Scientist: The surface this minibinder covers is mostly strands and neighbouring loops, on the UPF0225 protein MCHLDSM_02316 from Actinomycetes.

The target sequence is: MQPDEPCPCGSAATAAQCCLPLVRGERQAGTAEELMRSRYTAFALGDADYLWRTWHPRTRPEPVTIDPAVVWTGLEIIEAAGDEVEFRASYREGRRRALARGAEDQRTGTLHERSRFAVRARRWFYVDGEVFE

The 67-residue starting binder is: NAEERRAINALADALIAEHGADLYNDPTGVHFFLKRVKAALGLEDDFFKRFFERFKERHRAWLRRRQ

Predicted starting complex, target first:
């Protein structure tokens, strides 16, 4: 991803002005919402290391994996309140055969989650979340 | 109906017994796992909605018991 491209998180800023500095470790998130946006961008980029580094150690899965068949297509923040962020993330899921066949073989959907975050040593971490259908 | 509730509970418990530890603390993984189950078993939308909610409840309870 080029730094002058729109940020995947949908903030209307470029990636360089939004999530890339966080994902690259050049800056720390100042709020739970900022961390959540950067983690969405990491999912979109396939950066499992960033997800691991920002996952609270108490709840971190082993290993952290990203489904390569999922293409993230948008993020909507429903509510950001203190240490919780509720969002809806849109995606396409393509099988190899489905991608070759065009749109009628692609599946779209949304991940609707209310995520909890916590601060440790002055840094925000993702803890867990409740997924809605 | 009671028959559907029994089917939902049985399916959720079977999947939790087989996969519940692998889904621990990964809500994204739970989401995609259950979507793949829906597709593989051909679950109808209304059944899946109720199944999804029941799975989450039972999985969370299962995790608490295991500490």
């Amino acid at each position: 991803m080029q730094p002058d491209e729109p940020c995947p998180c949908g903030s209307a800023a470029t990636a360089a002005q939004c999530c890339l500095p966080l994902v690259r470790g050049e800056r720390q998130a100042g709020t739970a919402e900022e961390l959540m946006r950067s983690r969405y961008t990491a999912f979109a980029l396939g950066d499992a290391d960033y997800l691991w580094r920002t996952w609270h150690p108490r709840t971190r899965p082993e290993p952290v994996t990203i489904d390569p068949a999922v293409v993230w297509t948008g993020l909507e923040i429903i509510e950001a309140a203190g240490d919780e962020v509720e969002f809806r993330a849109s995606y396409r899921e393509g099988r190899r055969r489905a991608l070759a066949r065009g749109a009628e073989d692609q599946r779209t959907g949304t991940l609707h989650e209310r995520s909890r975050f916590a601060v440790r040593a002055r840094r925000w971490f993702y803890v867990d979340g409740e997924v809605f259908e | 109906n009671a028959e559907e509730r029994r089917a939902i509970n049985a399916l959720a418990d079977a999947l939790i017994a087989e996969h519940g530890a692998d889904l621990y603390n990964d809500p994204t993984g739970v989401h995609f796992f259950l979507k793949r189950v829906k597709a593989a078993l051909g679950l109808e939308d209304d059944f899946f909605k109720r199944f999804f909610e029941r799975f989450k409840e039972r999985h969370r309870a299962w995790l608490r018991r295991r500490q």

How do they fit together?

Colleague: Every structure and outcome here is a model's prediction, untested by experiment. The binder's second helix lies across target V70, W72, Y91 and L111, and the loop before it reaches target T59. Its third helix covers the end of the target chain, V131 to E133. Each round is compared with the working design, the best so far.

Scientist: The first round makes H31->L in helix 2 and F52->N in helix 3. H31 hydrogen-bonds to target Y91 and the T110 backbone and touches L111 and V131, while F52 covers target V131, F132 and E133. What happens?

Colleague: The pair is predicted to weaken binding greatly, and no reliable placement emerges. Losing either the hydrogen bonds or the aromatic cover could be responsible.

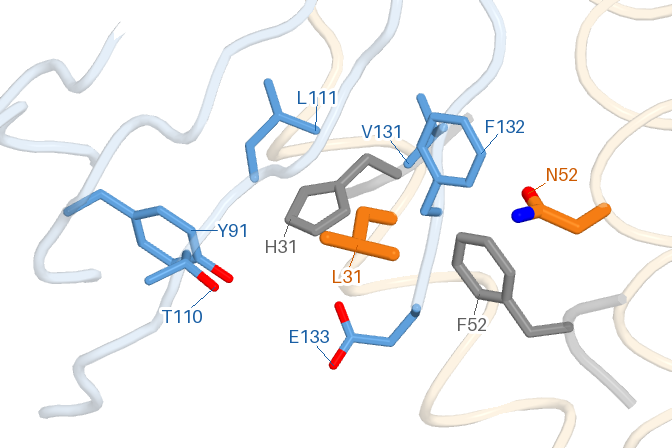
Binder H31->L and F52->N near target Y91, L111, V131 and F132, with old side chains gray, new ones orange and target residues blue. Here and below, any dashes link polar atoms that lie close in one sampled model; the description keeps to bonds found in a majority of the models.

Scientist: What about N25->E with K35->Y? Loop residue N25 rests against target T59, and K35 in helix 2 forms a salt bridge with target E133.

Colleague: That scores far below the start. The complex is too uncertain to read, but removing a salt bridge and adding negative charge may both suit this acidic surface poorly.

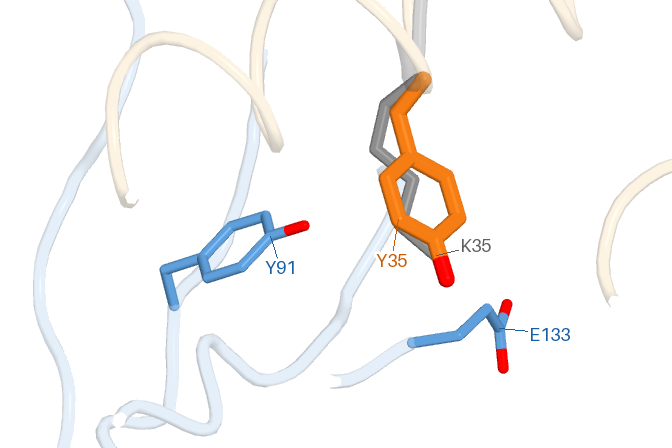
Binder K35->Y, overlaid on the earlier pose, with target Y91 and E133.

Scientist: And Y24->Q? This loop tyrosine has no lasting contact with the target.

Colleague: It is predicted to strengthen binding greatly, and Q24 enters the working design. The glutamine has no lasting contact either. Binder F32 gains target E93, while P27 loses target Y126 and H31 loses target T110 and V131. These shifts don't explain so large a gain.

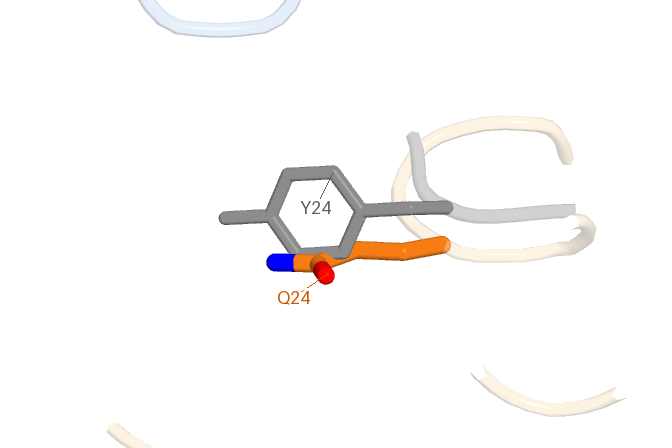
Binder Y24->Q, with no target residue near enough to draw.

Scientist: Next come R36->A and K56->A. R36 in helix 2 forms salt bridges with target D67 and E93. K56 in helix 3 pairs with target E130 and hydrogen-bonds to the V131 backbone.

Colleague: This is expected to be a weaker binder. A36 holds nothing and A56 only grazes target V131, though binder R60 takes up target E130. The lost polar contacts probably outweigh that compensation.

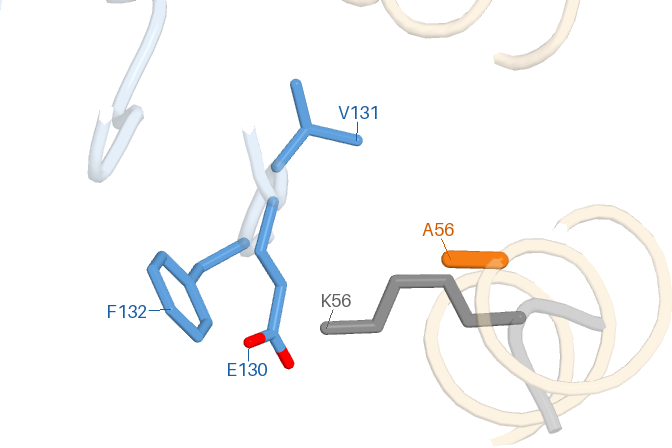
Binder K56->A with target E130, V131 and F132.

Scientist: Suppose N25->W replaces the asparagine on target T59, and R36->F the arginine on target D67 and E93?

Colleague: Together they are predicted to impair binding severely. W25 touches target T59 and D128, but F36 finds no steady partner and binder F32 loses target E93. A ring cannot replace arginine's charge, which is likely part of the cost.

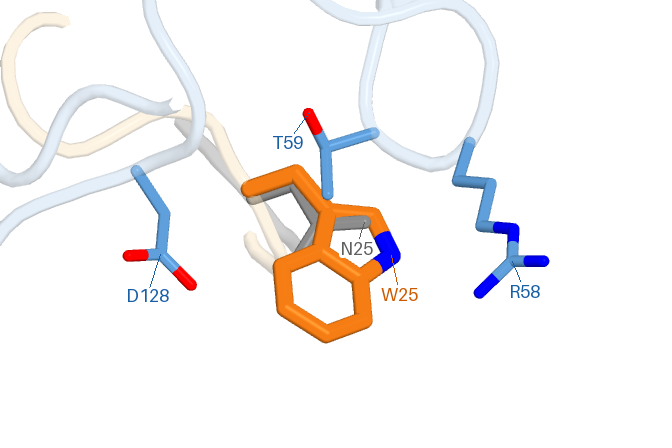
Binder N25->W with target R58, T59 and D128.

Scientist: How does H31->F fare alone? The histidine now hydrogen-bonds to target Y91 and lies against it and L111.

Colleague: It scores about level with the working design and isn't kept. F31 contacts target Y91, L111 and V131, so nonpolar packing may offset the missing hydrogen bond. Elsewhere, binder N25 gains a bond to the target's T59 backbone, while P27 loses target E113 and F32 loses target E93.

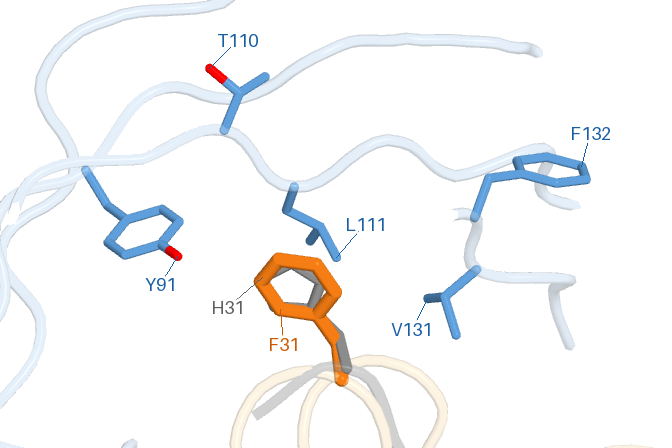
Binder H31->F with target Y91, L111 and V131.

Scientist: And H31->Y with F32->V? H31 meets target Y91 and L111, and its neighbour F32 spans target V70, W72, Y91 and E93.

Colleague: A much weaker binder is expected, sitting in a different pose. Y31 touches target L111 and V131 but not Y91, and V32 misses target W72. Valine's short reach and poor fit in helices may contribute, as may tyrosine's hydroxyl.

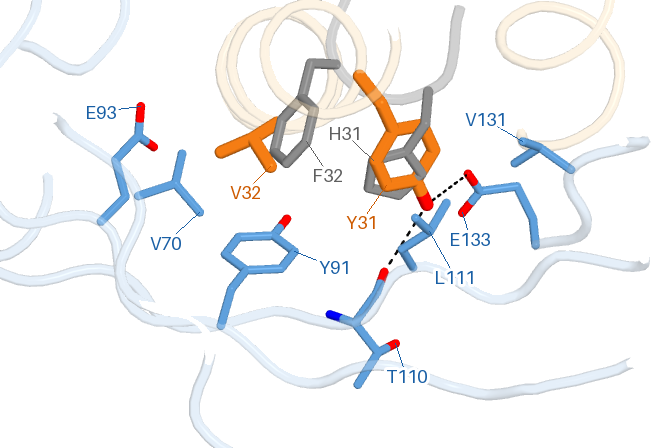
Binder F32->V and H31->Y with target V70, Y91, E93, L111 and V131.

Scientist: This round pairs N25->S, at the contact with target T59, and R36->K, at the bridges to target D67 and E93.

Colleague: It scores below the working design. S25 only brushes target W55 and T59, and K36 makes no stable contact. Positive charge alone seems insufficient at 36, perhaps because arginine's longer, forked end is needed to span the acids. The serine may share the blame.

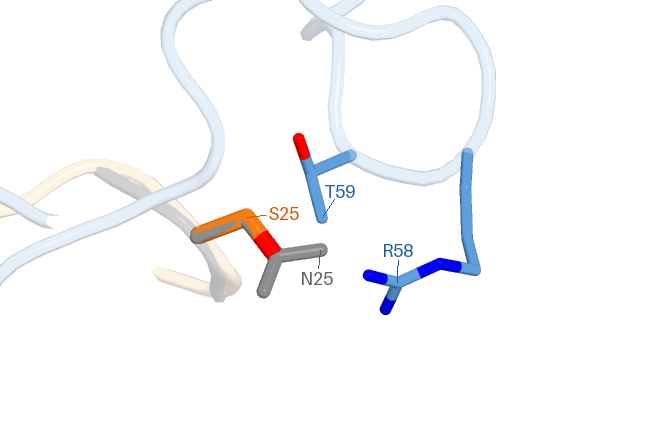
Binder N25->S with target R58 and T59.

Scientist: What of F32->L and A39->G, both in helix 2? F32 lies on target V70, W72, Y91 and E93, and A39 just reaches target R107.

Colleague: They are predicted to improve binding, and both join the working design. L32 keeps target V70 and Y91, while G39 has no steady partner. Binder T28 now meets target W72, and N25 hydrogen-bonds to the target's T59 backbone. Leucine may let the helix settle better, but its effect can't be separated from glycine's.

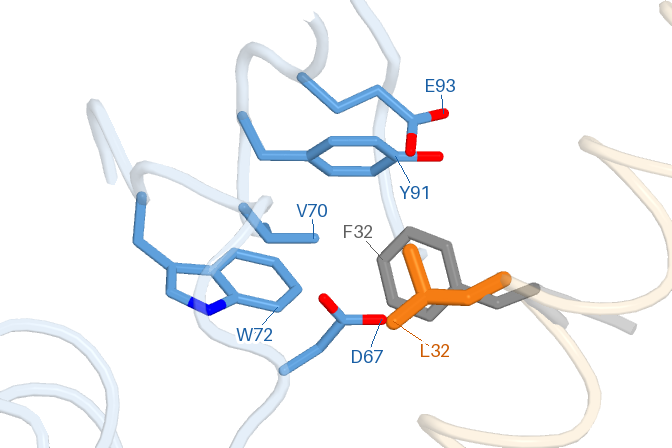
Binder F32->L with target V70, W72, Y91 and E93.

Scientist: Then come Q24->Y and L32->F. Q24 lightly touches target P61, and L32 sits on target V70 and Y91.

Colleague: That variant scores far below the working design. F32 regains target W72 and E93, but the pose shifts and binder N25 loses its packing against target T59. Since G39 remains, the glycine apparently cannot sustain the gains alone.

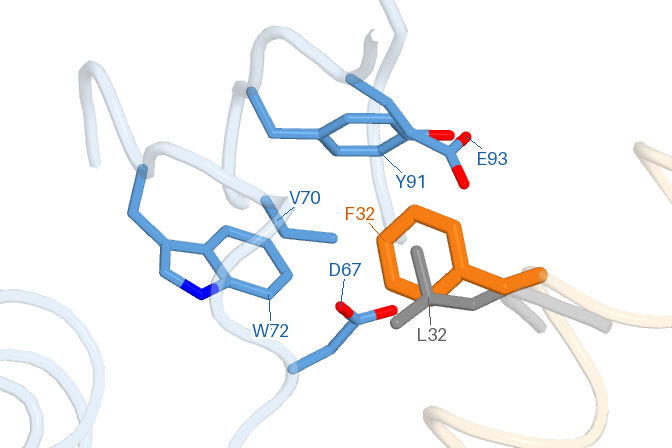
Binder L32->F with target V70, W72, Y91 and E93.

Scientist: What does R36->I do by itself, where the arginine pairs with target D67 and E93?

Colleague: It is predicted to weaken binding sharply. I36 leans on target R95, and binder R60 forms a salt bridge with target E130. Neither appears to repay the loss of the arginine's bridges.

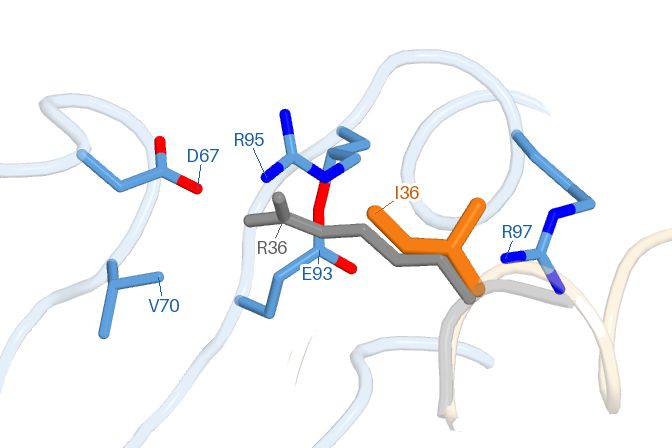
Binder R36->I with target D67, E93 and R95.

Scientist: Now N25->E with L32->D. N25 hydrogen-bonds to the target's T59 backbone, and L32 covers target V70 and Y91.

Colleague: This is expected to be a far weaker binder, with no dependable docking. Burying a carboxylate against valine and an aromatic ring is probably costly, and the glutamate may add to that.

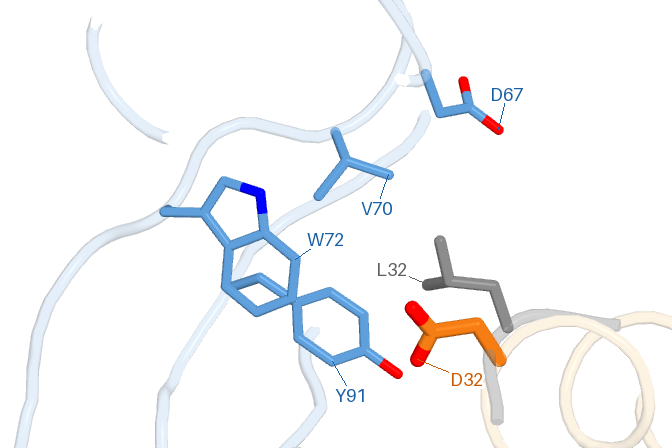
Binder L32->D, overlaid on the earlier pose, with target D67, V70, W72 and Y91.

Scientist: How about L32->Y with E53->I? The leucine contacts target V70 and Y91, while E53 in helix 3 skims target E133.

Colleague: The combination is predicted to impair binding heavily, and its placement is unresolved. Tyrosine might crowd the leucine's site, but either replacement could be the cause.

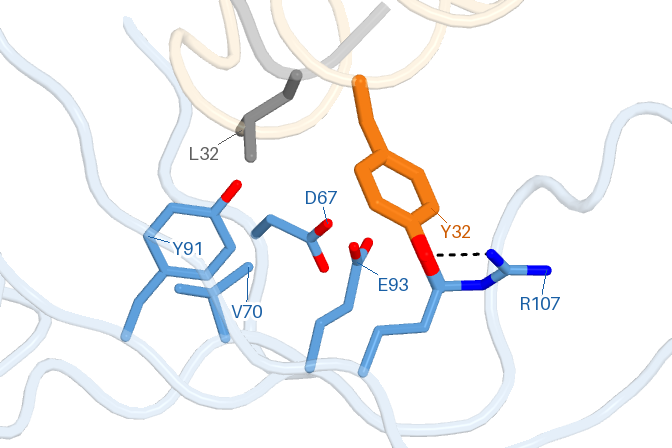
Binder L32->Y with target V70, Y91 and E93.

Scientist: And N25->I alone, where the asparagine rests on target T59 and bonds to its backbone?

Colleague: It scores far below the working design, with no trustworthy complex. Isoleucine's branched side chain cannot hydrogen-bond and favors different backbone angles, so it may disturb both the contact and the loop's shape.

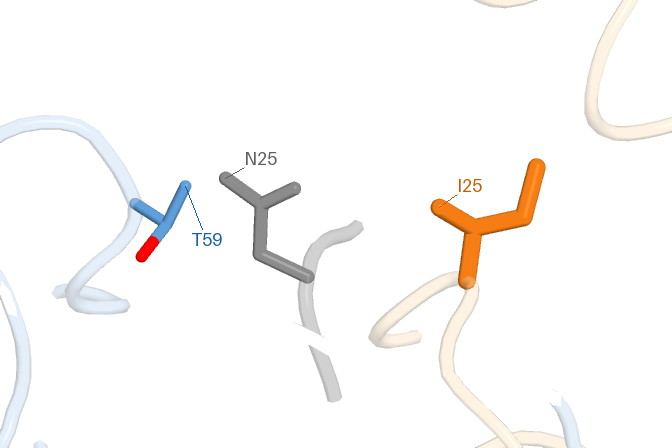
Binder N25->I, overlaid on the earlier pose, with target T59.

Scientist: What about E53->Y alone, given the glutamate's glancing contact with target E133?

Colleague: A much weaker binder is predicted, and its position on the target is uncertain. That faint original contact doesn't account for the result.

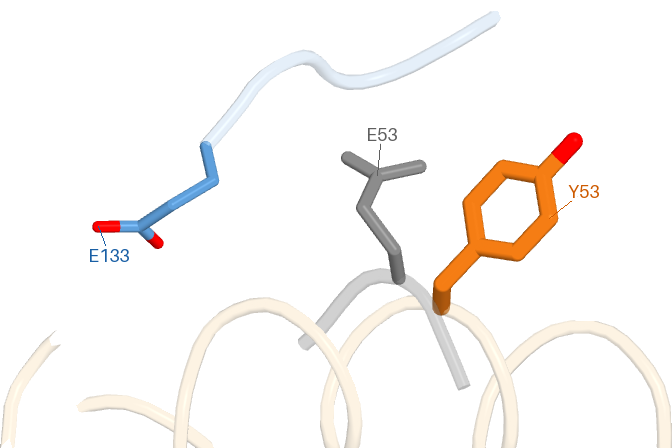
Binder E53->Y with target E133.

Scientist: This round makes G29->K and H31->F in helix 2. G29 has no regular partner, while H31 bonds to target Y91 and touches L111.

Colleague: The pair is predicted to strengthen binding, and both are carried forward. K29 lies against target T65, hydrogen-bonding to its side chain and backbone. F31 meets target Y91, T110, L111 and V131. In the binder loop, Q24 gains target P61 and the E62 backbone, D26 gains target W55, and N25 loses its packing against target T59. Since H31->F alone made little difference earlier, the lysine is the likelier contributor, though the background has changed.

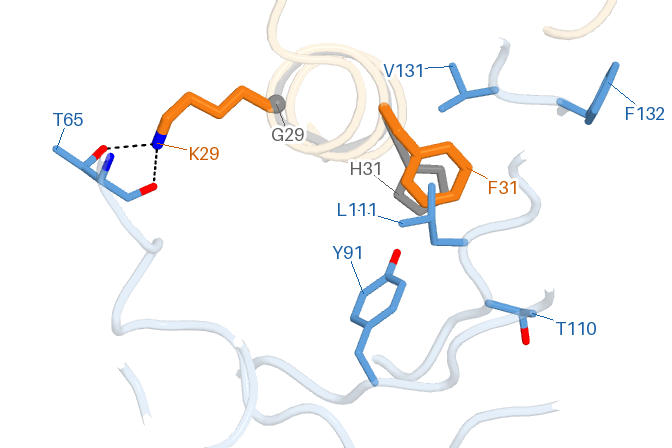
Binder H31->F and G29->K with target T65, Y91, L111 and V131.

Scientist: And F31->D with E53->L? F31 covers target Y91, T110, L111 and V131, and E53 sits near the similarly charged target E130.

Colleague: They are predicted to weaken binding drastically, leaving no credible arrangement. Aspartate probably suits that largely nonpolar patch badly, and any relief of repulsion at 53 fails to compensate.

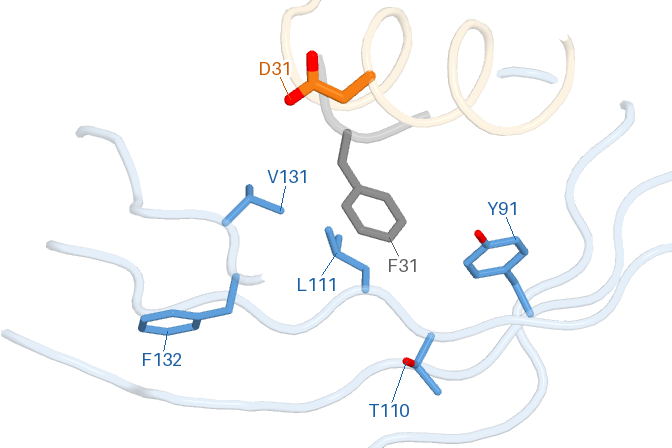
Binder F31->D with target Y91, T110, L111 and V131.

Scientist: What happens with R36->P, at the salt bridges to target D67 and E93?

Colleague: It scores below the working design. P36 only grazes target R97, and binder L32 loses target V70. The missing bridges are the likely cause, and proline may also distort the helix.

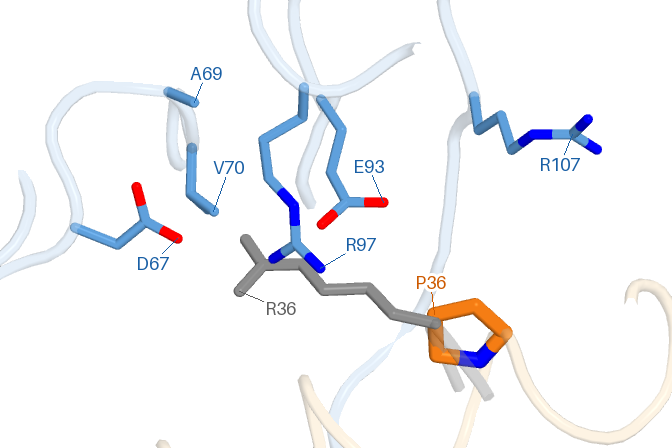
Binder R36->P with target D67, V70, E93 and R97.

Scientist: Which design ranks highest overall?

Colleague: The one carrying Y24->Q, G29->K, H31->F, F32->L and A39->G. It scores far above the start, and its interface is predicted with confidence.

Its sequence is: NAEERRAINALADALIAEHGADLQNDPTKVFLFLKRVKGALGLEDDFFKRFFERFKERHRAWLRRRQ

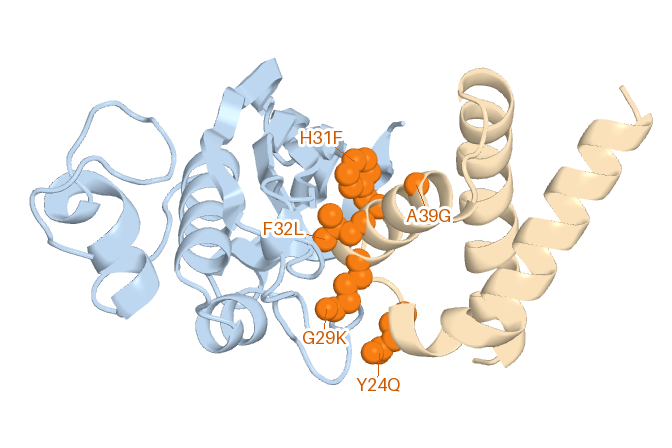
The whole final complex, with the target pale blue, the binder pale orange and side chains that differ from the start as orange spheres.

Scientist: So what does this target want from a binder?

Colleague: The predictions favor a nonpolar centre on helix 2 with polar contacts around it. Binder L32 covers target V70 and Y91, T28 meets target W72, and F31 lies on target Y91, L111 and V131, though histidine scores similarly there. To either side, they favor lysine at 29 for target T65 and arginine at 36 for target D67 and E93. Every variant lacking that arginine scores lower.

In the binder loop, they favor glutamine over tyrosine at 24, and keeping asparagine at 25. On helix 3, the best design retains aromatic F48 and F52 over the end of the target chain, with positive K56 and R60 facing target E130.

The predictions argue against isoleucine at binder position 25, losing arginine at 36, and tyrosine at 53. Acids at 31 or 32 also look unfavorable, although that evidence comes only from paired replacements. Positions 24 and 53 add a caution: a residue that scarcely contacts the target can still have a large effect on predicted binding.